Mutating a nanobody against a Dactylosporangium protein

The target is a DNA polymerase ligase N-terminal domain-containing protein from Dactylosporangium.

Target sequence: MDDQGRATFVLHEHAKPRHHFDLRLEEDGVLRSWAVPRGLPDDPRHNRLAVAVPDHDLEHLTYTDADKSIADIGWWQEVDRNDKRIVFTLHGRGAPRTYALIRTDSDWLLHLMKA

Starting nanobody, numbered sequentially along the chain: QVQLVESGGGLVQAGGSLRLSCAVSGRTSRNFIIGWFRQAPGKEREFVAGILLRYNVRYVADSAKGRFTISRDNAKNSVYLQMDSLKPEDTALYYCAAVNMFRLNHIPKPEDYDYWGQGTQVTVSS

Predicted structure:
Amino acid sequence: MDDQGRATFVLHEHAKPRHHFDLRLEEDGVLRSWAVPRGLPDDPRHNRLAVAVPDHDLEHLTYTDADKSIADIGWWQEVDRNDKRIVFTLHGRGAPRTYALIRTDSDWLLHLMKA
Amino acid sequence: QVQLVESGGGLVQAGGSLRLSCAVSGRTSRNFIIGWFRQAPGKEREFVAGILLRYNVRYVADSAKGRFTISRDNAKNSVYLQMDSLKPEDTALYYCAAVNMFRLNHIPKPEDYDYWGQGTQVTVSS
């Protein structure tokens, strides 16, 4: 049983109001959500802005319309967490990748961890 | 590896009701979305309603809202489309389709669904 009841994630891609992405992690019956205007980083040397947004209901996990699509989807696993950072591995359509969401004074940074 | 068999179609007068059934078998997963699509002659296949089994989340197309209800019976591995207040424009071949949510890009796009049934005809007379 590959899923084993593991928590899901989705990366939504939006065309409006400006092209951007939303990262959503299923936790405690909701989707913890961040807007990530430039999408997930693909280089550990270059962090991306992440803006925390309100939690979403689970019905948004696969919601799509003319301006919104699913860029990636799968399950996620927490590696480490404190009040300023969440380290997690995404098991999406490609090879697994580990990220950190790091809280700053006003927003978050999304960092790709080295393998 | 997933088989879908539709049933419940037929001829009904306008204003009537029908319940379509989709029997799901084979190597299934609670991560499947089971969707109903329909195709009228000369038209493209269109999404009607769907259900994400893992969370029991339902999706209903605007054309069907208030008239059609999607539901499931876990014990029978079946998904149902209850169609009420039927209109002649609902006349179509109705298909059940399935896709794992991890492969999905757009719920209403038939191109995203990997498994399809043979279809069941619904004809609504005036």
């Amino acid at each position: 049983m590959d899923d084993q009841g593991r928590a899901t994630f989705v990366l939504h891609e939006h065309a409006k109001p400006r092209h951007h992405f939303d990262l959503r992690l299923e936790e405690d019956g909701v989707l913890r959500s961040w807007a990530v205007p430039r999408g997930l980083p693909d280089d550990p040397r270059h962090n991306r802005l992440a803006v925390a947004v309100p939690d979403h209901d689970l019905e948004h996990l696969t919601y799509t319309d003319a301006d919104k699509s699913i860029a990636d989807i799968g399950w996620w696993q927490e590696v480490d967490r404190n009040d300023k950072r969440i380290v997690f591995t995404l098991h999406g359509r490609g090879a697994p990748r580990t990220y950190a969401l790091i809280r700053t004074d006003s927003d978050w940074l999304l960092h790709l961890m080295k393998a | 590896q997933v088989q879908l068999v539709e049933s419940g179609g037929g001829l009904v007068q306008a204003g009537g009701s029908l319940r379509l059934s989709c029997a799901v078998s084979g190597r299934t997963s609670r991560n499947f979305i089971i969707g109903w699509f329909r195709q009228a002659p000369g038209k493209e296949r269109e999404f009607v309603a769907g259900i994400l089994l893992r969370y029991n989340v339902r999706y209903v197309a605007d054309s069907a809202k208030g008239r059609f209800t999607i539901s499931r019976d876990n014990a029978k591995n079946s998904v149902y489309l209850q169609m009420d207040s039927l209109k002649p424009e609902d006349t179509a071949l109705y298909y059940c389709a399935a896709v794992n949510m991890f492969r999905l890009n757009h719920i209403p796009k038939p191109e995203d669904y990997d498994y399809w049934g043979q279809g069941t005809q619904v004809t609504v007379s005036s």

All structures and binding effects described here are computed, not measured.

Trial 1 combines Y55→Q, V57→Y and L104→F in the binder, and predicted binding is much weaker. In the starting design, Y55 of CDR2 hydrogen-bonds to target T8 and E26 and rests against L58 and L61. Binder V57 meets target E59, while L104 of CDR3 lies against target T62 and I70. The variant cannot be placed reliably, so its contacts are unknown and no single mutation can be blamed.

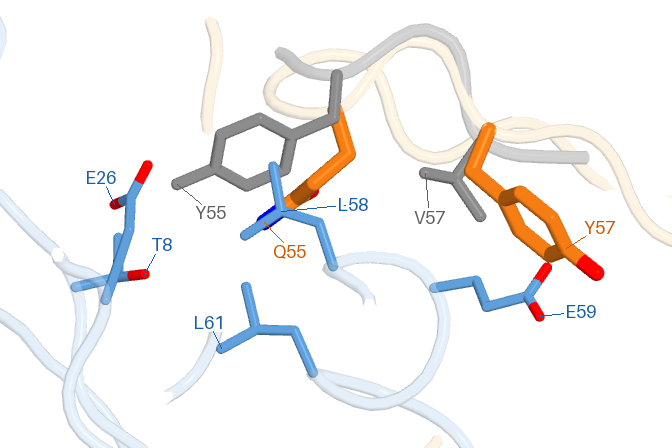
Y55→Q and V57→Y overlaid on the earlier pose, with old side chains gray, new ones orange, and target T8, E26, L58, E59 and L61 blue. These views use one predicted model apiece and draw its polar contacts as dashes; only those that persist from model to model count as bonds in the text.

In trial 2, N31→S with V57→Y is predicted to be deleterious. N31 of CDR1 originally hydrogen-bonds to target D3. Serine may be too short to reach it, or tyrosine too bulky beside target E59, but without a dependable pose both ideas remain conjecture.

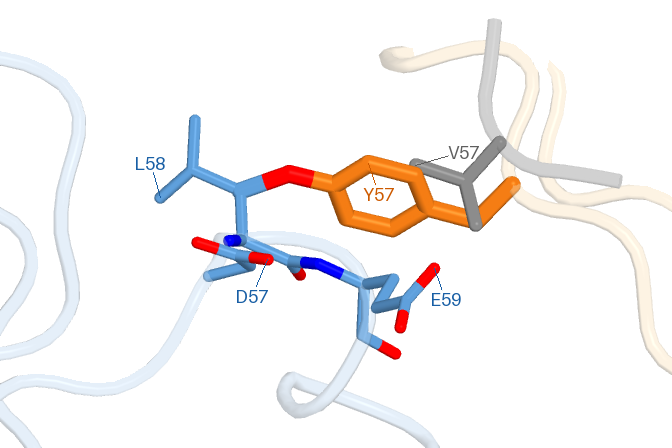
V57→Y beside target D57, L58 and E59.

Trial 3 makes Y59→V alone, and predicted affinity is essentially unchanged. The tyrosine's hydrogen bond to target T62 disappears, and valine finds no lasting partner. That bond appears dispensable in this pose, but the mutation brings no gain and is not kept.

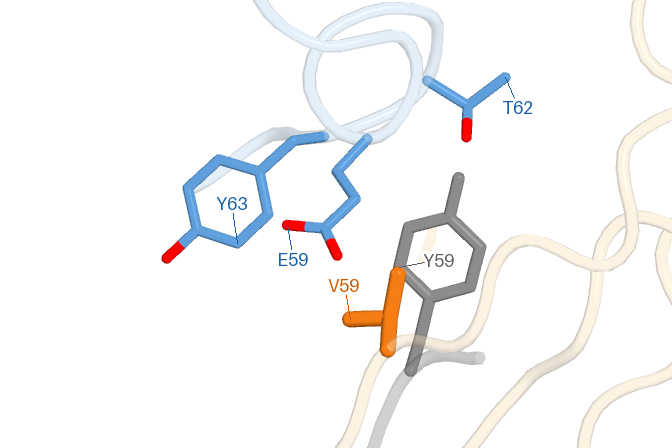
Y59→V near target E59, T62 and Y63.

F102→M, in trial 4, is predicted to be neutral. The CDR3 phenylalanine covers target T8, I73 and G74, and its backbone hydrogen-bonds to target R93. Methionine preserves all but the T8 contact, suggesting that a flexible nonpolar chain can stand in for the ring. The binder retains F102.

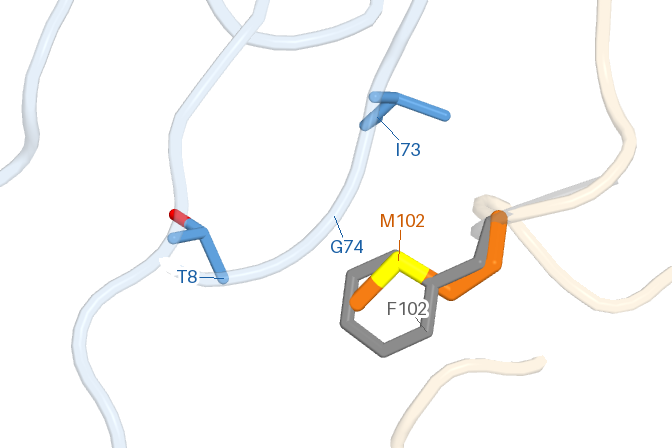
F102→M with target T8, I73 and G74.

Trial 5 tries F102→N, and predicted affinity is far lower. No reliable pose emerges. Since methionine is tolerated here, the likely inference is that the target surface around I73 and G74 needs a sizeable nonpolar partner. A short amide covers less of it and is costly to remove from water.

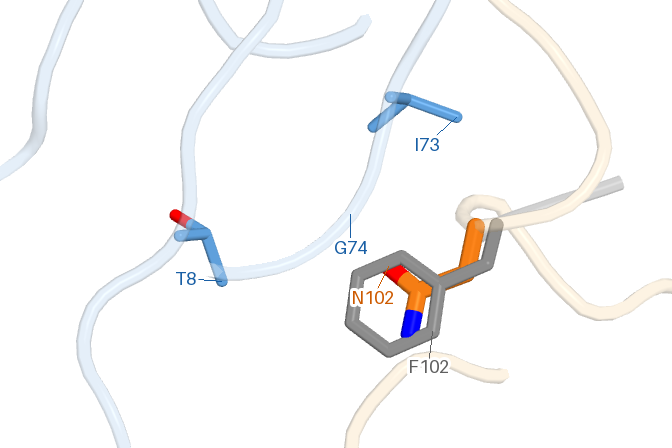
F102→N overlaid on the earlier pose, with target T8, I73 and G74.

Trial 6 brings together Y55→H, Y59→S and L104→F, and predicted binding is much weaker. The original residues engage a stretch of target that includes T8, E26, T62 and I70, whereas the new ones cannot be located with confidence. Like trial 1, this variant replaces Y55 and enlarges L104, so either change could be responsible.

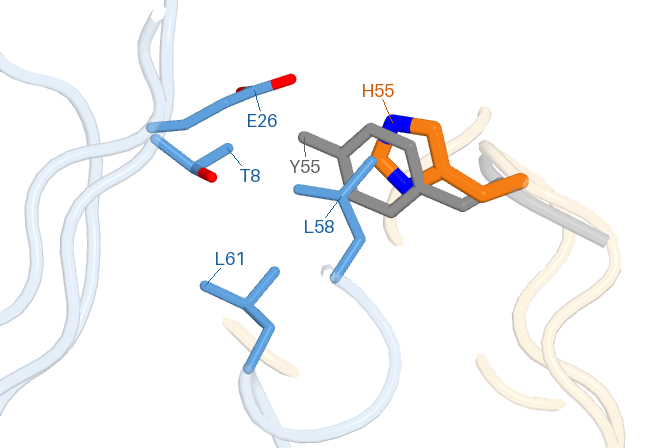
Y55→H overlaid on the earlier pose, with target T8, E26, L58 and L61.

In trial 7, F102→W with L104→N is predicted to be strongly deleterious. The pose is again uncertain. Tryptophan might crowd target I73 and G74, or asparagine might be a poor substitute for leucine against target T62 and I70. The starting sequence remains the best design so far.

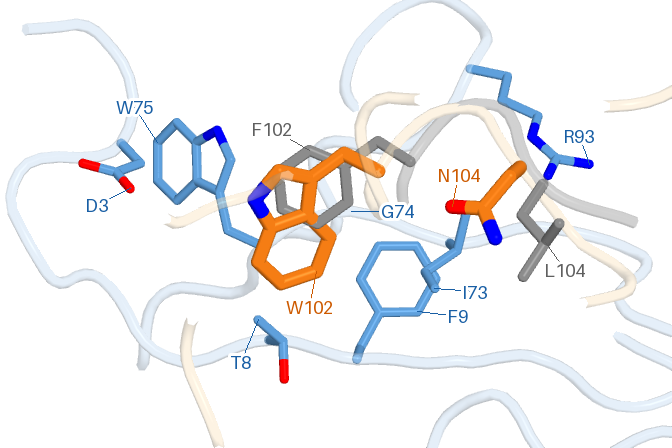
F102→W and L104→N overlaid on the earlier pose, near target T8, I73, G74, W75 and R93.

Trial 8 introduces I107→T in CDR3, and predicted binding is much stronger. Isoleucine leans on target T62 and hydrogen-bonds through its backbone to target T64. Threonine keeps that bond and adds hydrogen bonds from its hydroxyl to T64 and to the backbone of both target residues. Its own backbone also pairs with that of T62.

Both side chains branch at the beta carbon, but threonine is smaller and can satisfy the polar groups along this stretch, which probably explains the gain. Elsewhere, binder V57 gains contact with target L58, while binder M101 and F102 lose target L61 and T8, respectively. T107 is carried forward.

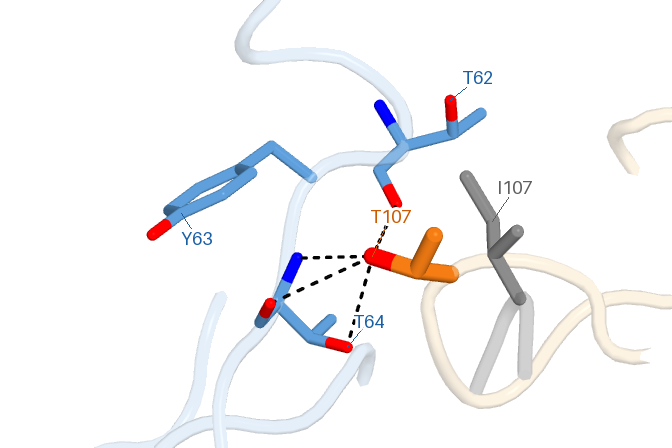
I107→T alongside target T62, Y63 and T64.

With V57→I, R58→P and P108→N in trial 9, predicted affinity is higher. Isoleucine meets target L58 and E59 just as valine does. Binder position 58 has no persistent contact before or after, and N108 only grazes target T64. Meanwhile, binder R54 gains a salt bridge to target D3, and binder Y55 loses its hydrogen bond to target T8. Extra nonpolar bulk or a loop stiffened by proline could help, but the effects cannot be separated. All three mutations are kept.

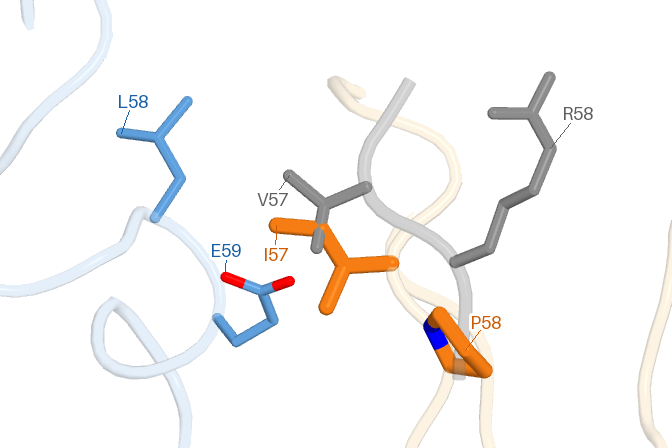
V57→I and R58→P near target L58 and E59.

Trial 10 pairs N31→S with R54→I, and predicted binding is weaker. Binder R54 forms salt bridges with target D3 and E26, hydrogen-bonds to the backbone of R6 and touches T8. Isoleucine instead lies against target M1 and D2, while serine gives up the bond from N31 to target D3. Lost pairing with these acidic residues is a plausible cause, though neither mutation is tested alone. Both are dropped.

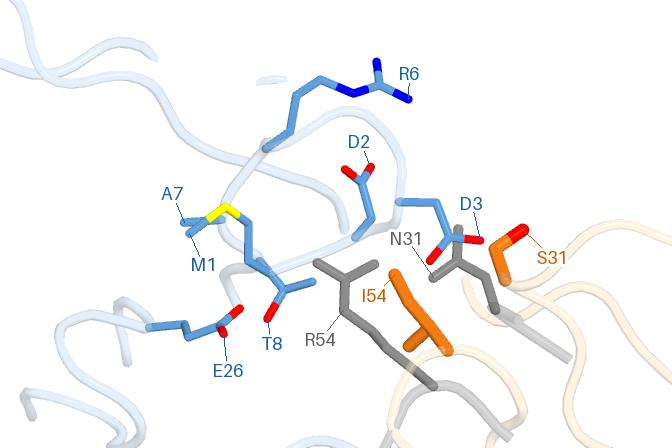
R54→I and N31→S with target M1, D2, D3, R6, T8 and E26.

In trial 11, Y55→R with L104→I is predicted to be beneficial. Tyrosine hydrogen-bonds to target E26 and rests on L58 and L61. Arginine makes a salt bridge with E26, runs along target G5, R6 and A7, and hydrogen-bonds to the G5 backbone. Its length and positive charge seem suited to spanning the acid and the neighboring loop. I104 keeps the backbone bond to target R93 but loses leucine's packing against T62 and I70.

The nanobody also shifts on the target. Binder R54 leaves target D3 and meets W75, and binder I57 reaches target T8 and L61. Binder N31 and I33 lose their contacts with target D3 and T62. The gain belongs to the two mutations together, and both enter the best design so far.

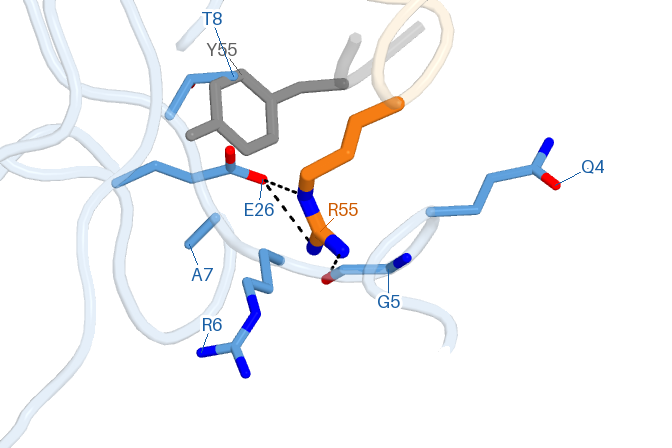
Y55→R with the old binder overlaid on the new pose, beside target Q4 through T8 and E26.

Trial 12 makes H106→N, and predicted affinity stays about level. Histidine sits against target T64 and S69, whereas asparagine only brushes these and nearby D65 and K68. A new backbone hydrogen bond from binder N108 to target T64 may compensate, or the histidine's packing may matter little. H106 stays.

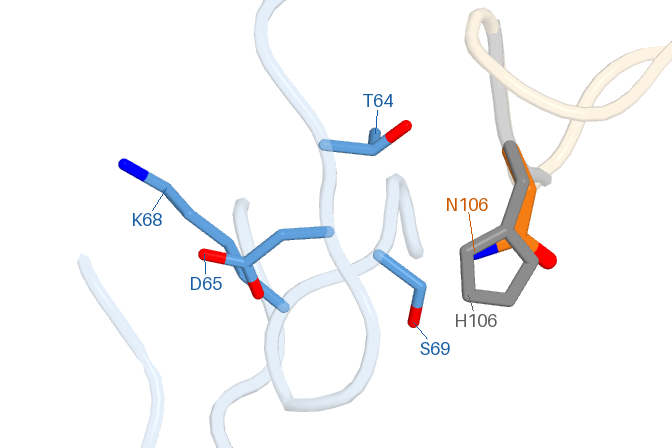
H106→N among target T64, D65, K68 and S69.

For R55→Y with M101→A, in trial 13, predicted binding is much weaker. Tyrosine hydrogen-bonds to target T8 and E26, but the salt bridge and the contacts along G5 to A7 are gone. Methionine spans target I73, G74 and W75, while alanine scarcely reaches T62 and I73. The pose shifts, separating binder R54 from target W75 and binder I57 from target T8 and L61. Lost charge pairing and lost nonpolar coverage may both contribute, and neither mutation is kept.

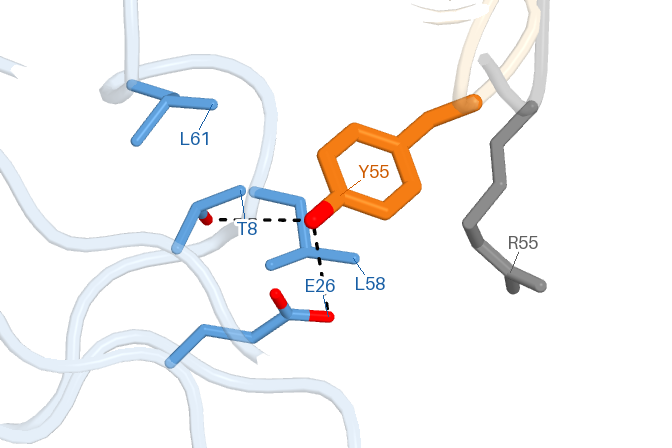
R55→Y with the old binder overlaid on the new pose, near target T8, E26, L58 and L61.

Trial 14 combines R30→F, R55→Y and N105→G, and predicted affinity is far lower. Binder position 30 trades target Q4 for D3. Glycine preserves the backbone pairing of N105 with target I70, though it may loosen CDR3. Tyrosine again forfeits the salt bridge to target E26, and the pose shifts with the same losses at binder R54 and I57. This recurrence suggests that R55 supports the newer pose, although the reversion is never isolated. The variant is set aside.

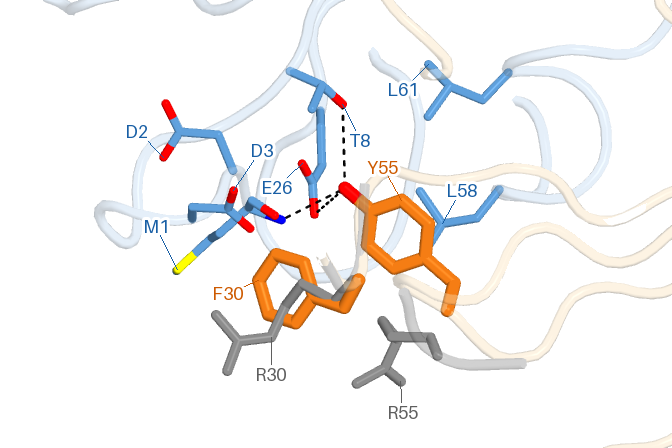
R55→Y and R30→F with the old binder overlaid on the new pose, near target D3, T8, E26, L58 and L61.

In trial 15, I57→M is predicted to be strongly deleterious. Isoleucine fits against target T8, L58 and L61, and methionine keeps only the leucines. Hydrogen bonds from binder Y59 to target T64 and from binder V60 to target E59 also vanish. New contacts, including a salt bridge from binder R54 to target D3, evidently do not make up the difference. As both side chains are nonpolar, shape is the likely issue: compact, branched isoleucine may seat CDR2 better than a long, flexible chain.

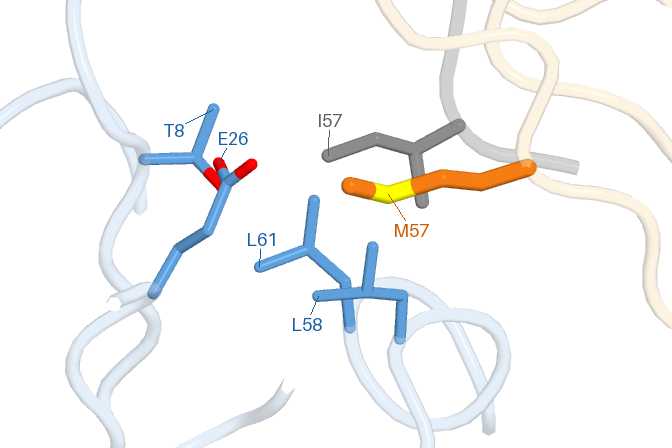
I57→M with target T8, E26, L58 and L61.

The best design overall comes from trial 11 and carries Y55→R, V57→I, R58→P, L104→I, I107→T and P108→N. Its predicted binding is much stronger than that of the starting nanobody, and its interface is modelled with confidence.

Final sequence: QVQLVESGGGLVQAGGSLRLSCAVSGRTSRNFIIGWFRQAPGKEREFVAGILLRRNIPYVADSAKGRFTISRDNAKNSVYLQMDSLKPEDTALYYCAAVNMFRINHTNKPEDYDYWGQGTQVTVSS

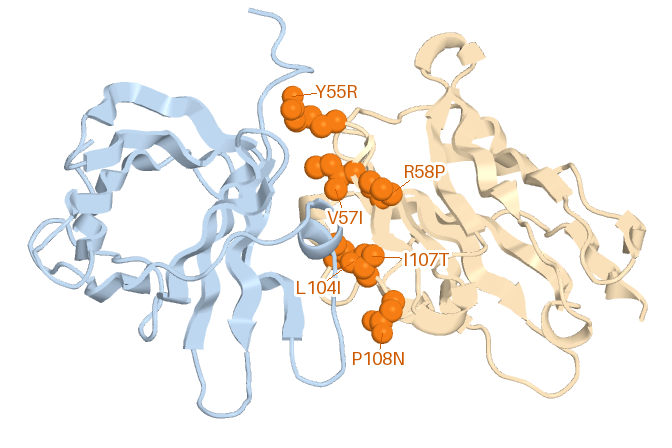
The whole final complex, with the target pale blue, the binder pale orange and side chains that differ from the start as orange spheres.

The predictions favor a binder that holds this target mainly through CDR2 and CDR3. The clearest preferences are for threonine at 107, offering a small hydrogen-bonding side chain to target T62 and T64, and for branched, nonpolar isoleucine at 57, against target T8, L58 and L61. Arginine at 55, tested together with I104, is favored beside target E26 and G5 to A7. Sizeable nonpolar residues at 102 and, less certainly, 101 suit the target patch from I73 to W75, while the CDR3 backbone bonds to target I70 and R93.

Binder positions 59 and 106 tolerate the single mutations tried, each in the pose where it is tested. The predictions argue against asparagine at 102 and methionine at 57. On the weaker evidence of combined mutations, they also disfavor trimming M101 to alanine, replacing R54 with isoleucine, returning R55 to tyrosine, and placing aromatic rings at 57 or 104.